# Side-chain swaps in a minibinder against a nucleotidyltransferase family protein

The target is a nucleotidyltransferase family protein from Gammaproteobacteria. Its site is largely helical, with contributions from adjoining loops and strands.

Target sequence: MKLKLITLIKSVPELVETAKECSSLGIPDYYIAGGAITQVIWNHLEERPLLDRVKDFDIVYFDSRATHSEEWYEAELNQRLNHSIKIDVKNQATIHSWYPKKFGCSIPAYDRVEQGIDSWLSAFAIGFHLDKQGQIGIYAPYGLEDAFERKVKPNKIAMTETSYNKMTKSFKARWPSINVEAWETDAEVNSH

Starting minibinder, 86 residues: SEEDDKKLEKKLDDFFKDFHSGKYKTPKEVYDKLVEVFKDFDWKEYKEAFKFPLEVAFKLRGFFDEKDDREDYIEKKMKELDEAMS

This is the structural model for those sequences.
Amino acid sequence: MKLKLITLIKSVPELVETAKECSSLGIPDYYIAGGAITQVIWNHLEERPLLDRVKDFDIVYFDSRATHSEEWYEAELNQRLNHSIKIDVKNQATIHSWYPKKFGCSIPAYDRVEQGIDSWLSAFAIGFHLDKQGQIGIYAPYGLEDAFERKVKPNKIAMTETSYNKMTKSFKARWPSINVEAWETDAEVNSH
Amino acid sequence: SEEDDKKLEKKLDDFFKDFHSGKYKTPKEVYDKLVEVFKDFDWKEYKEAFKFPLEVAFKLRGFFDEKDDREDYIEKKMKELDEAMS
């Protein structure tokens, strides 16, 4: 699975360029992560152009000093990049200060960028970066199987049922072949 | 192995750079280059890792009008490689 993902990433010049510019800017502990990675996989599986219906690239990073703002990094990347995919940059060191207001639940203060990725749905908890040798490093704490099998299931750590249902309804409309697990499984419902 | 996976990643990076630059113009040129990329790797362990970039490259370039023709070409080449590597 890991080599398959690396192959897909290498085949998408926009992803490779974005990673190279993130490294060039020295964005601390960055990953290009989440929905866009999984959407490239789903587009491949559905025989679509790899960036079809991909709206943005999410970049997560970790800087407890907040040396630069998220907006500064977005502006610098937009100046350097030759593609038009929207860039969304989020410092995981500061997400706990605004997340509850936007999503209606609390999250802990993180110590590492990976902890932010750990809180995502298993199908989307996938990130990559370029290491010091310019090679792809992948972080996938729940593996890659759910993404390649088009399985979407909840992660109740940092998400509400309302947010899950809204997000998965949007993904199902765009990728009808995905299998969305209900927030409450039949086993959980039947245990009462 | 993890060391072999890193070596292959570097070679695949070089392959896709050349591929996107337009260096390979036919299905045979893509196939022959990927065979060269994988020649030093254990075929039994890496044959699915070979099949995937071949499929991706063919899709990106649209070498085949029909999905079935693309799949037939790939399966024929995989059979030839299985026999040659056995």

All structures and binding outcomes here are computed predictions, and none comes from an experiment. Each round applies one or more swaps to the working design, meaning the best design so far, and is judged against it.

## 1. Position 52

Following the swap of phenylalanine 52 to glutamine, the target is predicted to be bound far worse. From binder helix 3, Phe52 rests against target Lys4, Thr7, Leu8 and His44, whereas the glutamine variant cannot be placed reliably. A polar amide probably substitutes poorly for the broad, nonpolar ring. Phe52 stays.

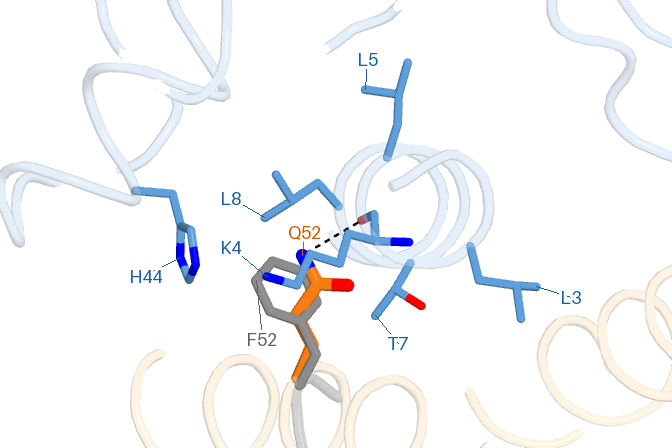
Phenylalanine 52 to glutamine, with the old side chain gray, the new one orange and target residues, including Lys4, Thr7, Leu8 and His44, blue. The close-ups each come from a single predicted structure, whose polar contacts are dashed; the text goes by what most predictions agree on, which may be fewer bonds.

## 2. Position 59

Applied to the working design, lysine 59 to valine strongly disfavors predicted binding. Lys59, in binder helix 3, hydrogen-bonds to the backbone and side chain of target His44, forms a salt bridge with target Glu47 and lies against both. Valine lacks the reach and charge for this, which may explain why its variant has no dependable pose. The swap is dropped.

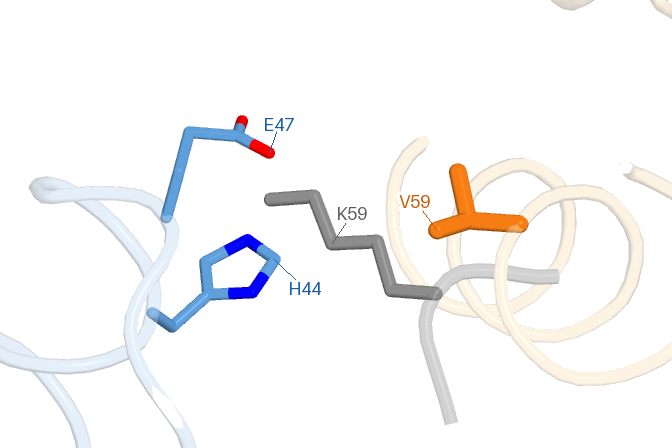
Lysine 59 to valine, laid onto the earlier design's pose, with target His44 and Glu47.

## 3. Position 16

For modelled binding, phenylalanine 16 to serine is highly detrimental. Phe16, in binder helix 1, covers target Thr7, Lys10 and Ser11; with serine, the binder's placement becomes uncertain. Even polar residues offer carbon surfaces to a ring, and serine is probably too small to cover them. Phe16 is retained.

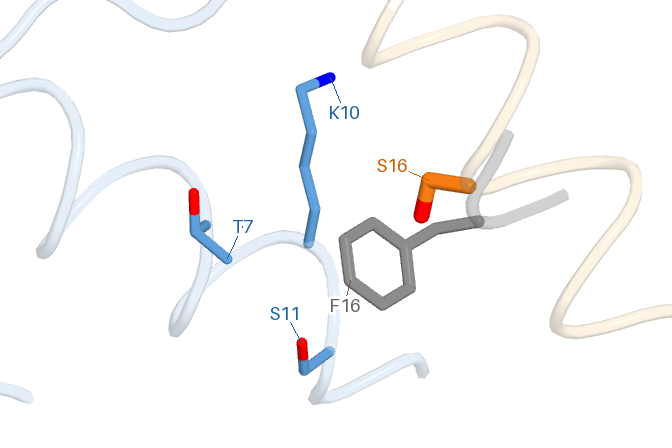
Phenylalanine 16 to serine, with target Thr7, Lys10 and Ser11.

## 4. Position 6

Versus the working design, the lysine 6 to serine variant is predicted to be about as good a binder. Both residues hydrogen-bond to target Gln135 through the backbone of binder helix 1, an interaction that needs no particular side chain. Elsewhere, binder Glu9 gains packing against target Lys10, while binder Asp5 loses it against target Leu3. The working design keeps Lys6.

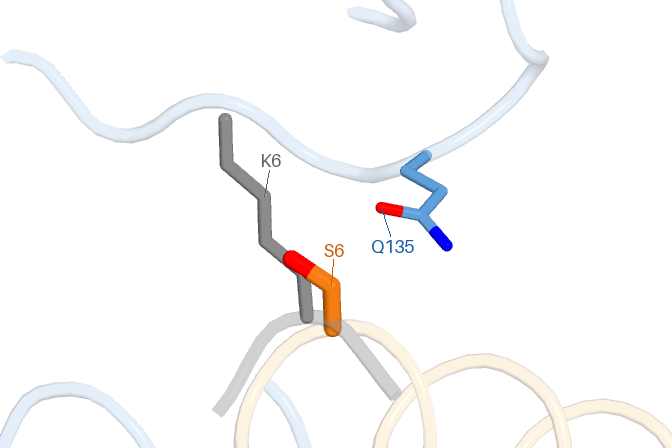
Lysine 6 to serine, with target Gln135.

## 5. Position 9

Following the swap of glutamate 9 to alanine, much weaker binding is expected. Glu9, in binder helix 1, lies against target Ile6 and hydrogen-bonds to the backbone of target Ile136. The alanine variant has no well-defined placement, perhaps because a methyl group cannot make that link to the target strand. Glu9 stays.

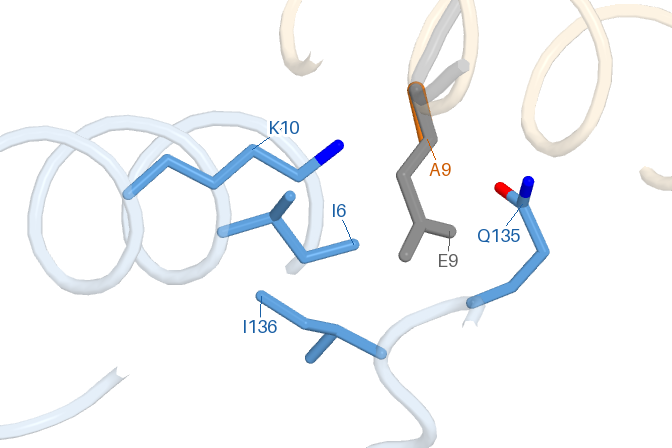
Glutamate 9 to alanine, with target Ile6, Lys10, Gln135 and Ile136.

## 6. Position 67

In the working design, lysine 67 to tyrosine disfavors computed binding. Lys67, in binder helix 4, touches target Glu47 and pairs with its charge. Tyrosine leaves the docking uncertain, plausibly because a bulky, neutral ring suits the carboxylate less well than a flexible amine does. The swap is set aside.

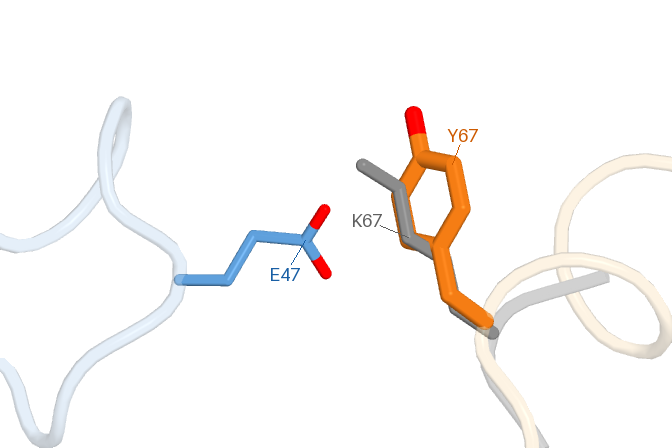
Lysine 67 to tyrosine, with target Glu47.

## 7. Position 70

For predicted binding, arginine 70 to valine is severely detrimental. Arg70 forms another salt bridge from binder helix 4 to target Glu47, and no reliable complex emerges with valine. Together with rounds 2 and 6, this suggests that Glu47 favors positive charge around it. Arg70 remains.

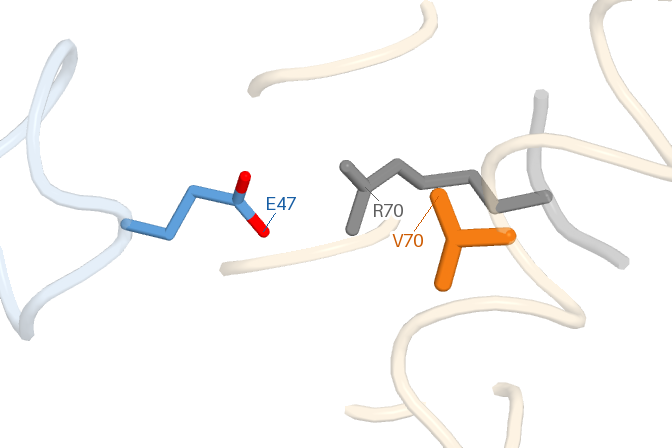
Arginine 70 to valine, with target Glu47.

## 8. Position 60

Versus the working design, the leucine 60 to valine variant is predicted to be the stronger binder. Either side chain, on binder helix 3, contacts target Leu50. Elsewhere, binder His20 gains a hydrogen bond to the backbone of target Lys10 and binder Val56 meets target Leu8, while binder Asp5 and Tyr46 lose their packing against target Leu3. The shorter side chain may let the binder settle differently. Val60 is carried forward.

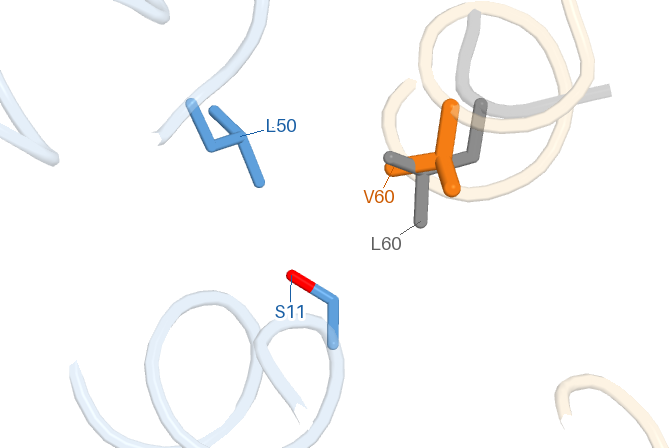
Leucine 60 to valine, with target Ser11 and Leu50.

## 9. Positions 24 and 59

Following tyrosine 24 to phenylalanine together with lysine 59 to valine, the target is expected to be bound far worse. Tyr24, in a binder loop, has no consistent target contact, while binder Lys59 engages target His44 and Glu47. The double variant cannot be positioned with confidence. Round 2 makes the loss of Lys59 the likely cause, but the effect of Phe24 alone is unknown. Neither swap is kept.

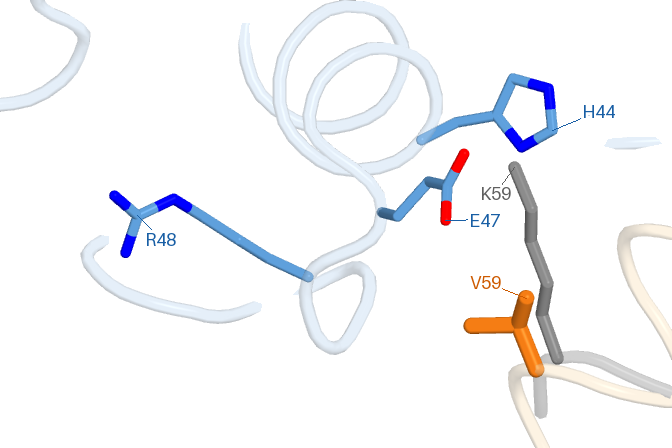
Lysine 59 to valine, with target His44, Glu47 and Arg48.

## 10. Positions 6 and 49

Applied together, lysine 6 to arginine and alanine 49 to glutamate favor predicted binding. Binder Lys6 by now only grazes target Gln135, and Arg6 lightly brushes both it and target Asp131. In binder helix 3, Glu49 lies against target Leu3, which Ala49 scarcely reaches. Added reach could help at either position, so neither swap can take the credit alone. Both enter the working design.

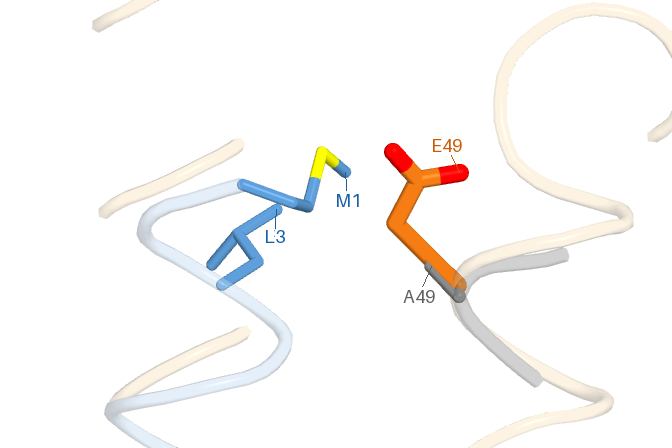
Alanine 49 to glutamate, with target Met1 and Leu3.

## 11. Position 52

For computed binding, phenylalanine 52 to isoleucine is highly detrimental. The ring's contacts with target Lys4, Thr7, Leu8 and His44 give way to an uncertain pose. Isoleucine is nonpolar but smaller and branched, so hydrophobicity alone appears insufficient here. Phe52 stays.

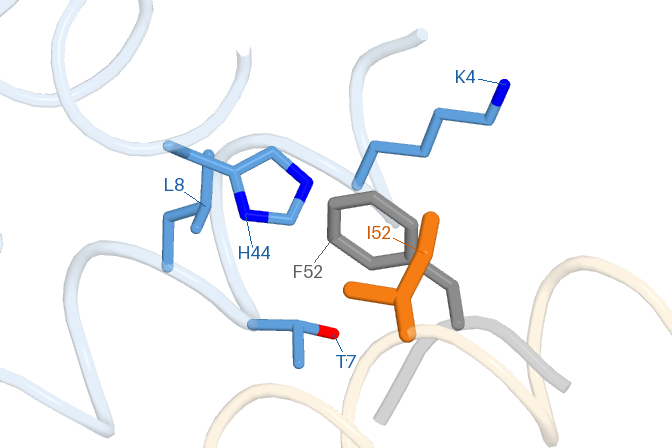
Phenylalanine 52 to isoleucine, with target Lys4, Thr7, Leu8 and His44.

## 12. Position 52

Versus the working design, the phenylalanine 52 to leucine variant is predicted to be much the weaker binder. Leucine suits a helix better than isoleucine does, yet it also yields no trustworthy placement. Spanning the target patch from Lys4 to His44 probably takes the size and flat face of the ring. The swap is dropped.

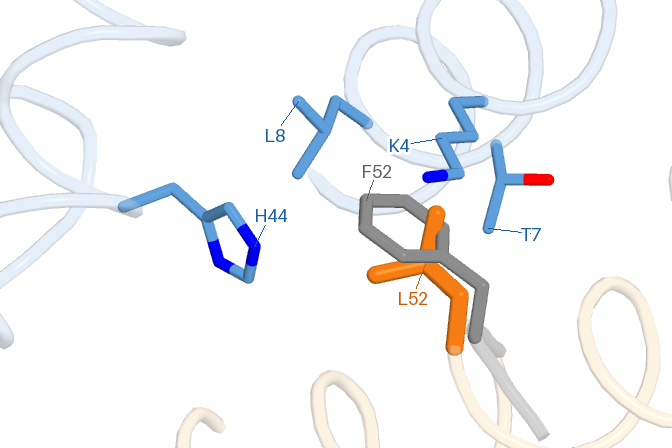
Phenylalanine 52 to leucine, with target Lys4, Thr7, Leu8 and His44.

## 13. Position 70

Following the swap of arginine 70 to lysine, the target is predicted to be bound far less well. The salt bridge to target Glu47 survives, although binder Lys59 stops packing against target His44 and binder Glu55 no longer sits near the like charge of Glu47. These shifts do not readily explain so large a loss. Arginine's longer reach and broader hydrogen-bonding group may matter, and Arg70 is retained.

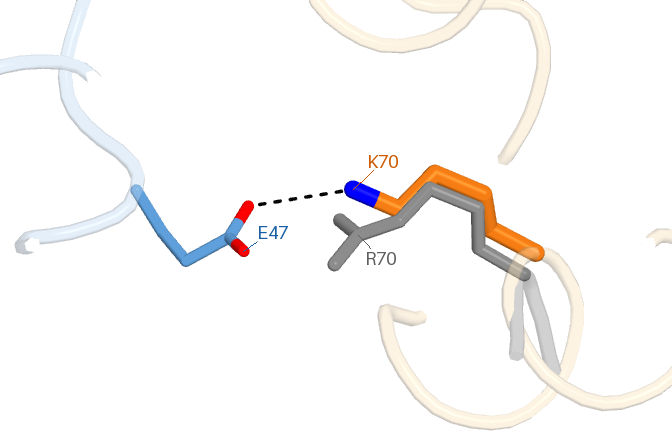
Arginine 70 to lysine, with target Glu47.

## 14. Position 20

Applied to the working design, histidine 20 to valine disfavors modelled binding. His20, in binder helix 1, contacts target Ser11 and Pro13 and hydrogen-bonds to the target backbone at Lys10 and Ser11. Valine preserves the packing but loses the hydrogen bonds, which probably accounts for the decline. His20 stays.

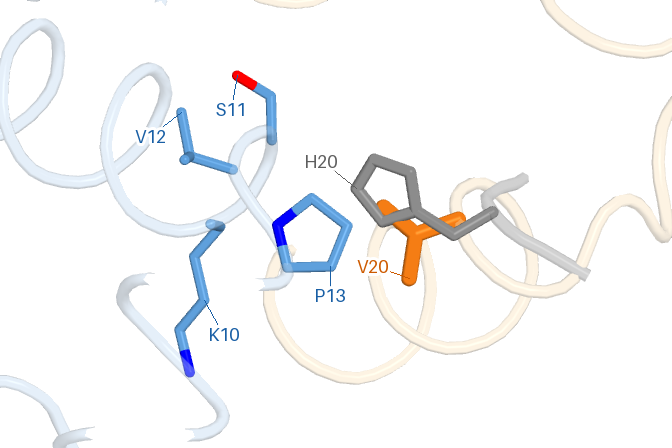
Histidine 20 to valine, with target Lys10, Ser11, Val12 and Pro13.

## 15. Position 53

For predicted binding, proline 53 to valine is highly beneficial. Both residues sit against target Thr7. Elsewhere, binder Arg6 gains a hydrogen bond and packing with target Gln135, binder Asp5 regains target Leu3, and binder Asp13 stops packing against target Lys10. Proline lacks the backbone amide hydrogen that helices use, so replacing it may regularize binder helix 3 and improve the wider fit. Val53 is carried forward.

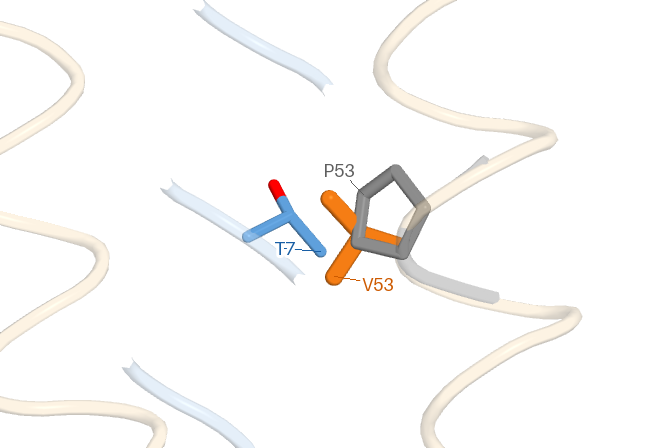
Proline 53 to valine, with target Thr7.

## 16. Position 53

Versus the working design, the valine 53 to isoleucine variant is expected to bind about equally well. Contact with target Thr7 persists, though binder Phe16 no longer packs there. Binder Glu9 loses a salt bridge to target Lys10, and binder Glu55 loses its potentially repulsive approach to target Glu47. The position seems to accept either branched side chain, consistent with proline removal driving the previous gain. Val53 remains.

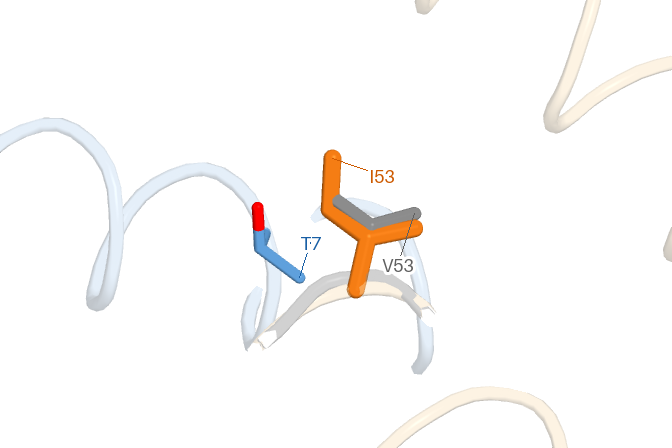
Valine 53 to isoleucine, with target Thr7.

## 17. Position 70

Following arginine 70 to valine, now in the updated working design, far weaker binding is again predicted. Val70 makes no lasting target contact in place of the salt bridge to Glu47. Binder Arg6 also loses its salt bridge to target Asp131 and its side-chain contacts with target Gln135, while binder Glu9 gains packing against target Leu3. Arg70 may therefore help orient the whole binder, and it is kept.

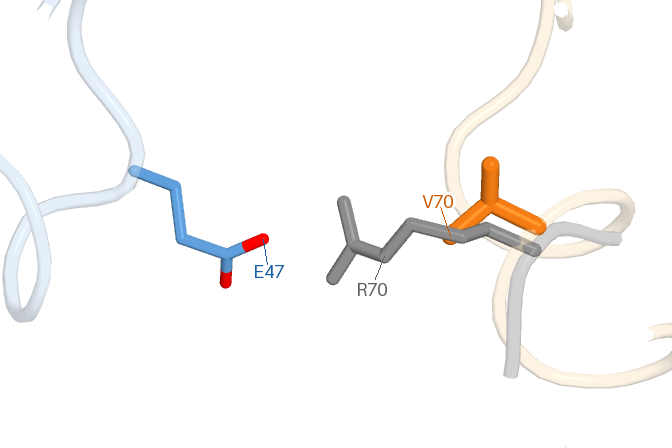
Arginine 70 to valine, with target Glu47.

## 18. Position 52

Applied to the working design, phenylalanine 52 to glutamate strongly disfavors computed binding. Glu52 touches target Lys4 and hydrogen-bonds to its backbone, but gives up target Thr7, Leu8 and His44. Binder Glu9 gains a backbone hydrogen bond to target Lys10, while binder Asp5 loses target Leu3 and binder Arg6 loses bonds to target Asp131 and Gln135. Like the other replacements, glutamate appears unable to fill the ring's place. Phe52 stays.

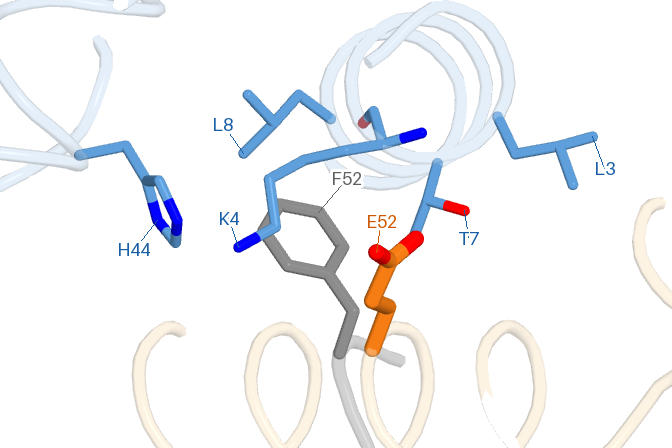
Phenylalanine 52 to glutamate, with target Leu3, Lys4, Thr7, Leu8 and His44.

## Final design

The best design is the one from round 15, carrying lysine 6 to arginine, alanine 49 to glutamate, proline 53 to valine and leucine 60 to valine. It is predicted to bind far better than the starting design, and its interface is modelled with confidence.

Final sequence: SEEDDRKLEKKLDDFFKDFHSGKYKTPKEVYDKLVEVFKDFDWKEYKEEFKFVLEVAFKVRGFFDEKDDREDYIEKKMKELDEAMS

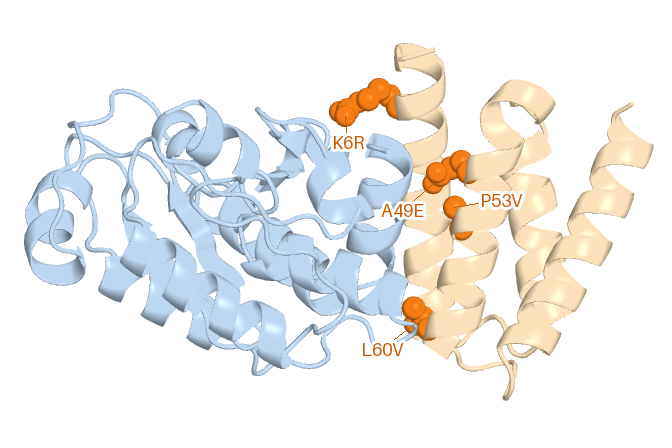
The final complex, with the target pale blue, the binder pale orange and side chains that differ from the start as orange spheres.

## What this target wants from a binder

The predictions favor aromatic packing around target Thr7, supplied by binder Phe16 and Phe52. Around target Glu47 they favor long, positive side chains: binder Lys59, which also bonds to target His44, along with Lys67 and Arg70. Binder Glu9 and His20 supply polar groups that reach the target backbone.

Valine or isoleucine is preferred to proline at binder position 53, and valine to leucine at 60. Binder Arg6 and Glu49 are favored as a pair. In the final model, the former engages target Asp131 and Gln135, and the latter lies against target Leu3 and hydrogen-bonds to target Thr7.

The predictions argue against polar or aliphatic replacements for the binder's Phe52, small side chains at 9 and 16, valine at 20, and removal of the positive charges facing target Glu47. At binder position 70, even lysine is predicted to be a poor substitute for arginine.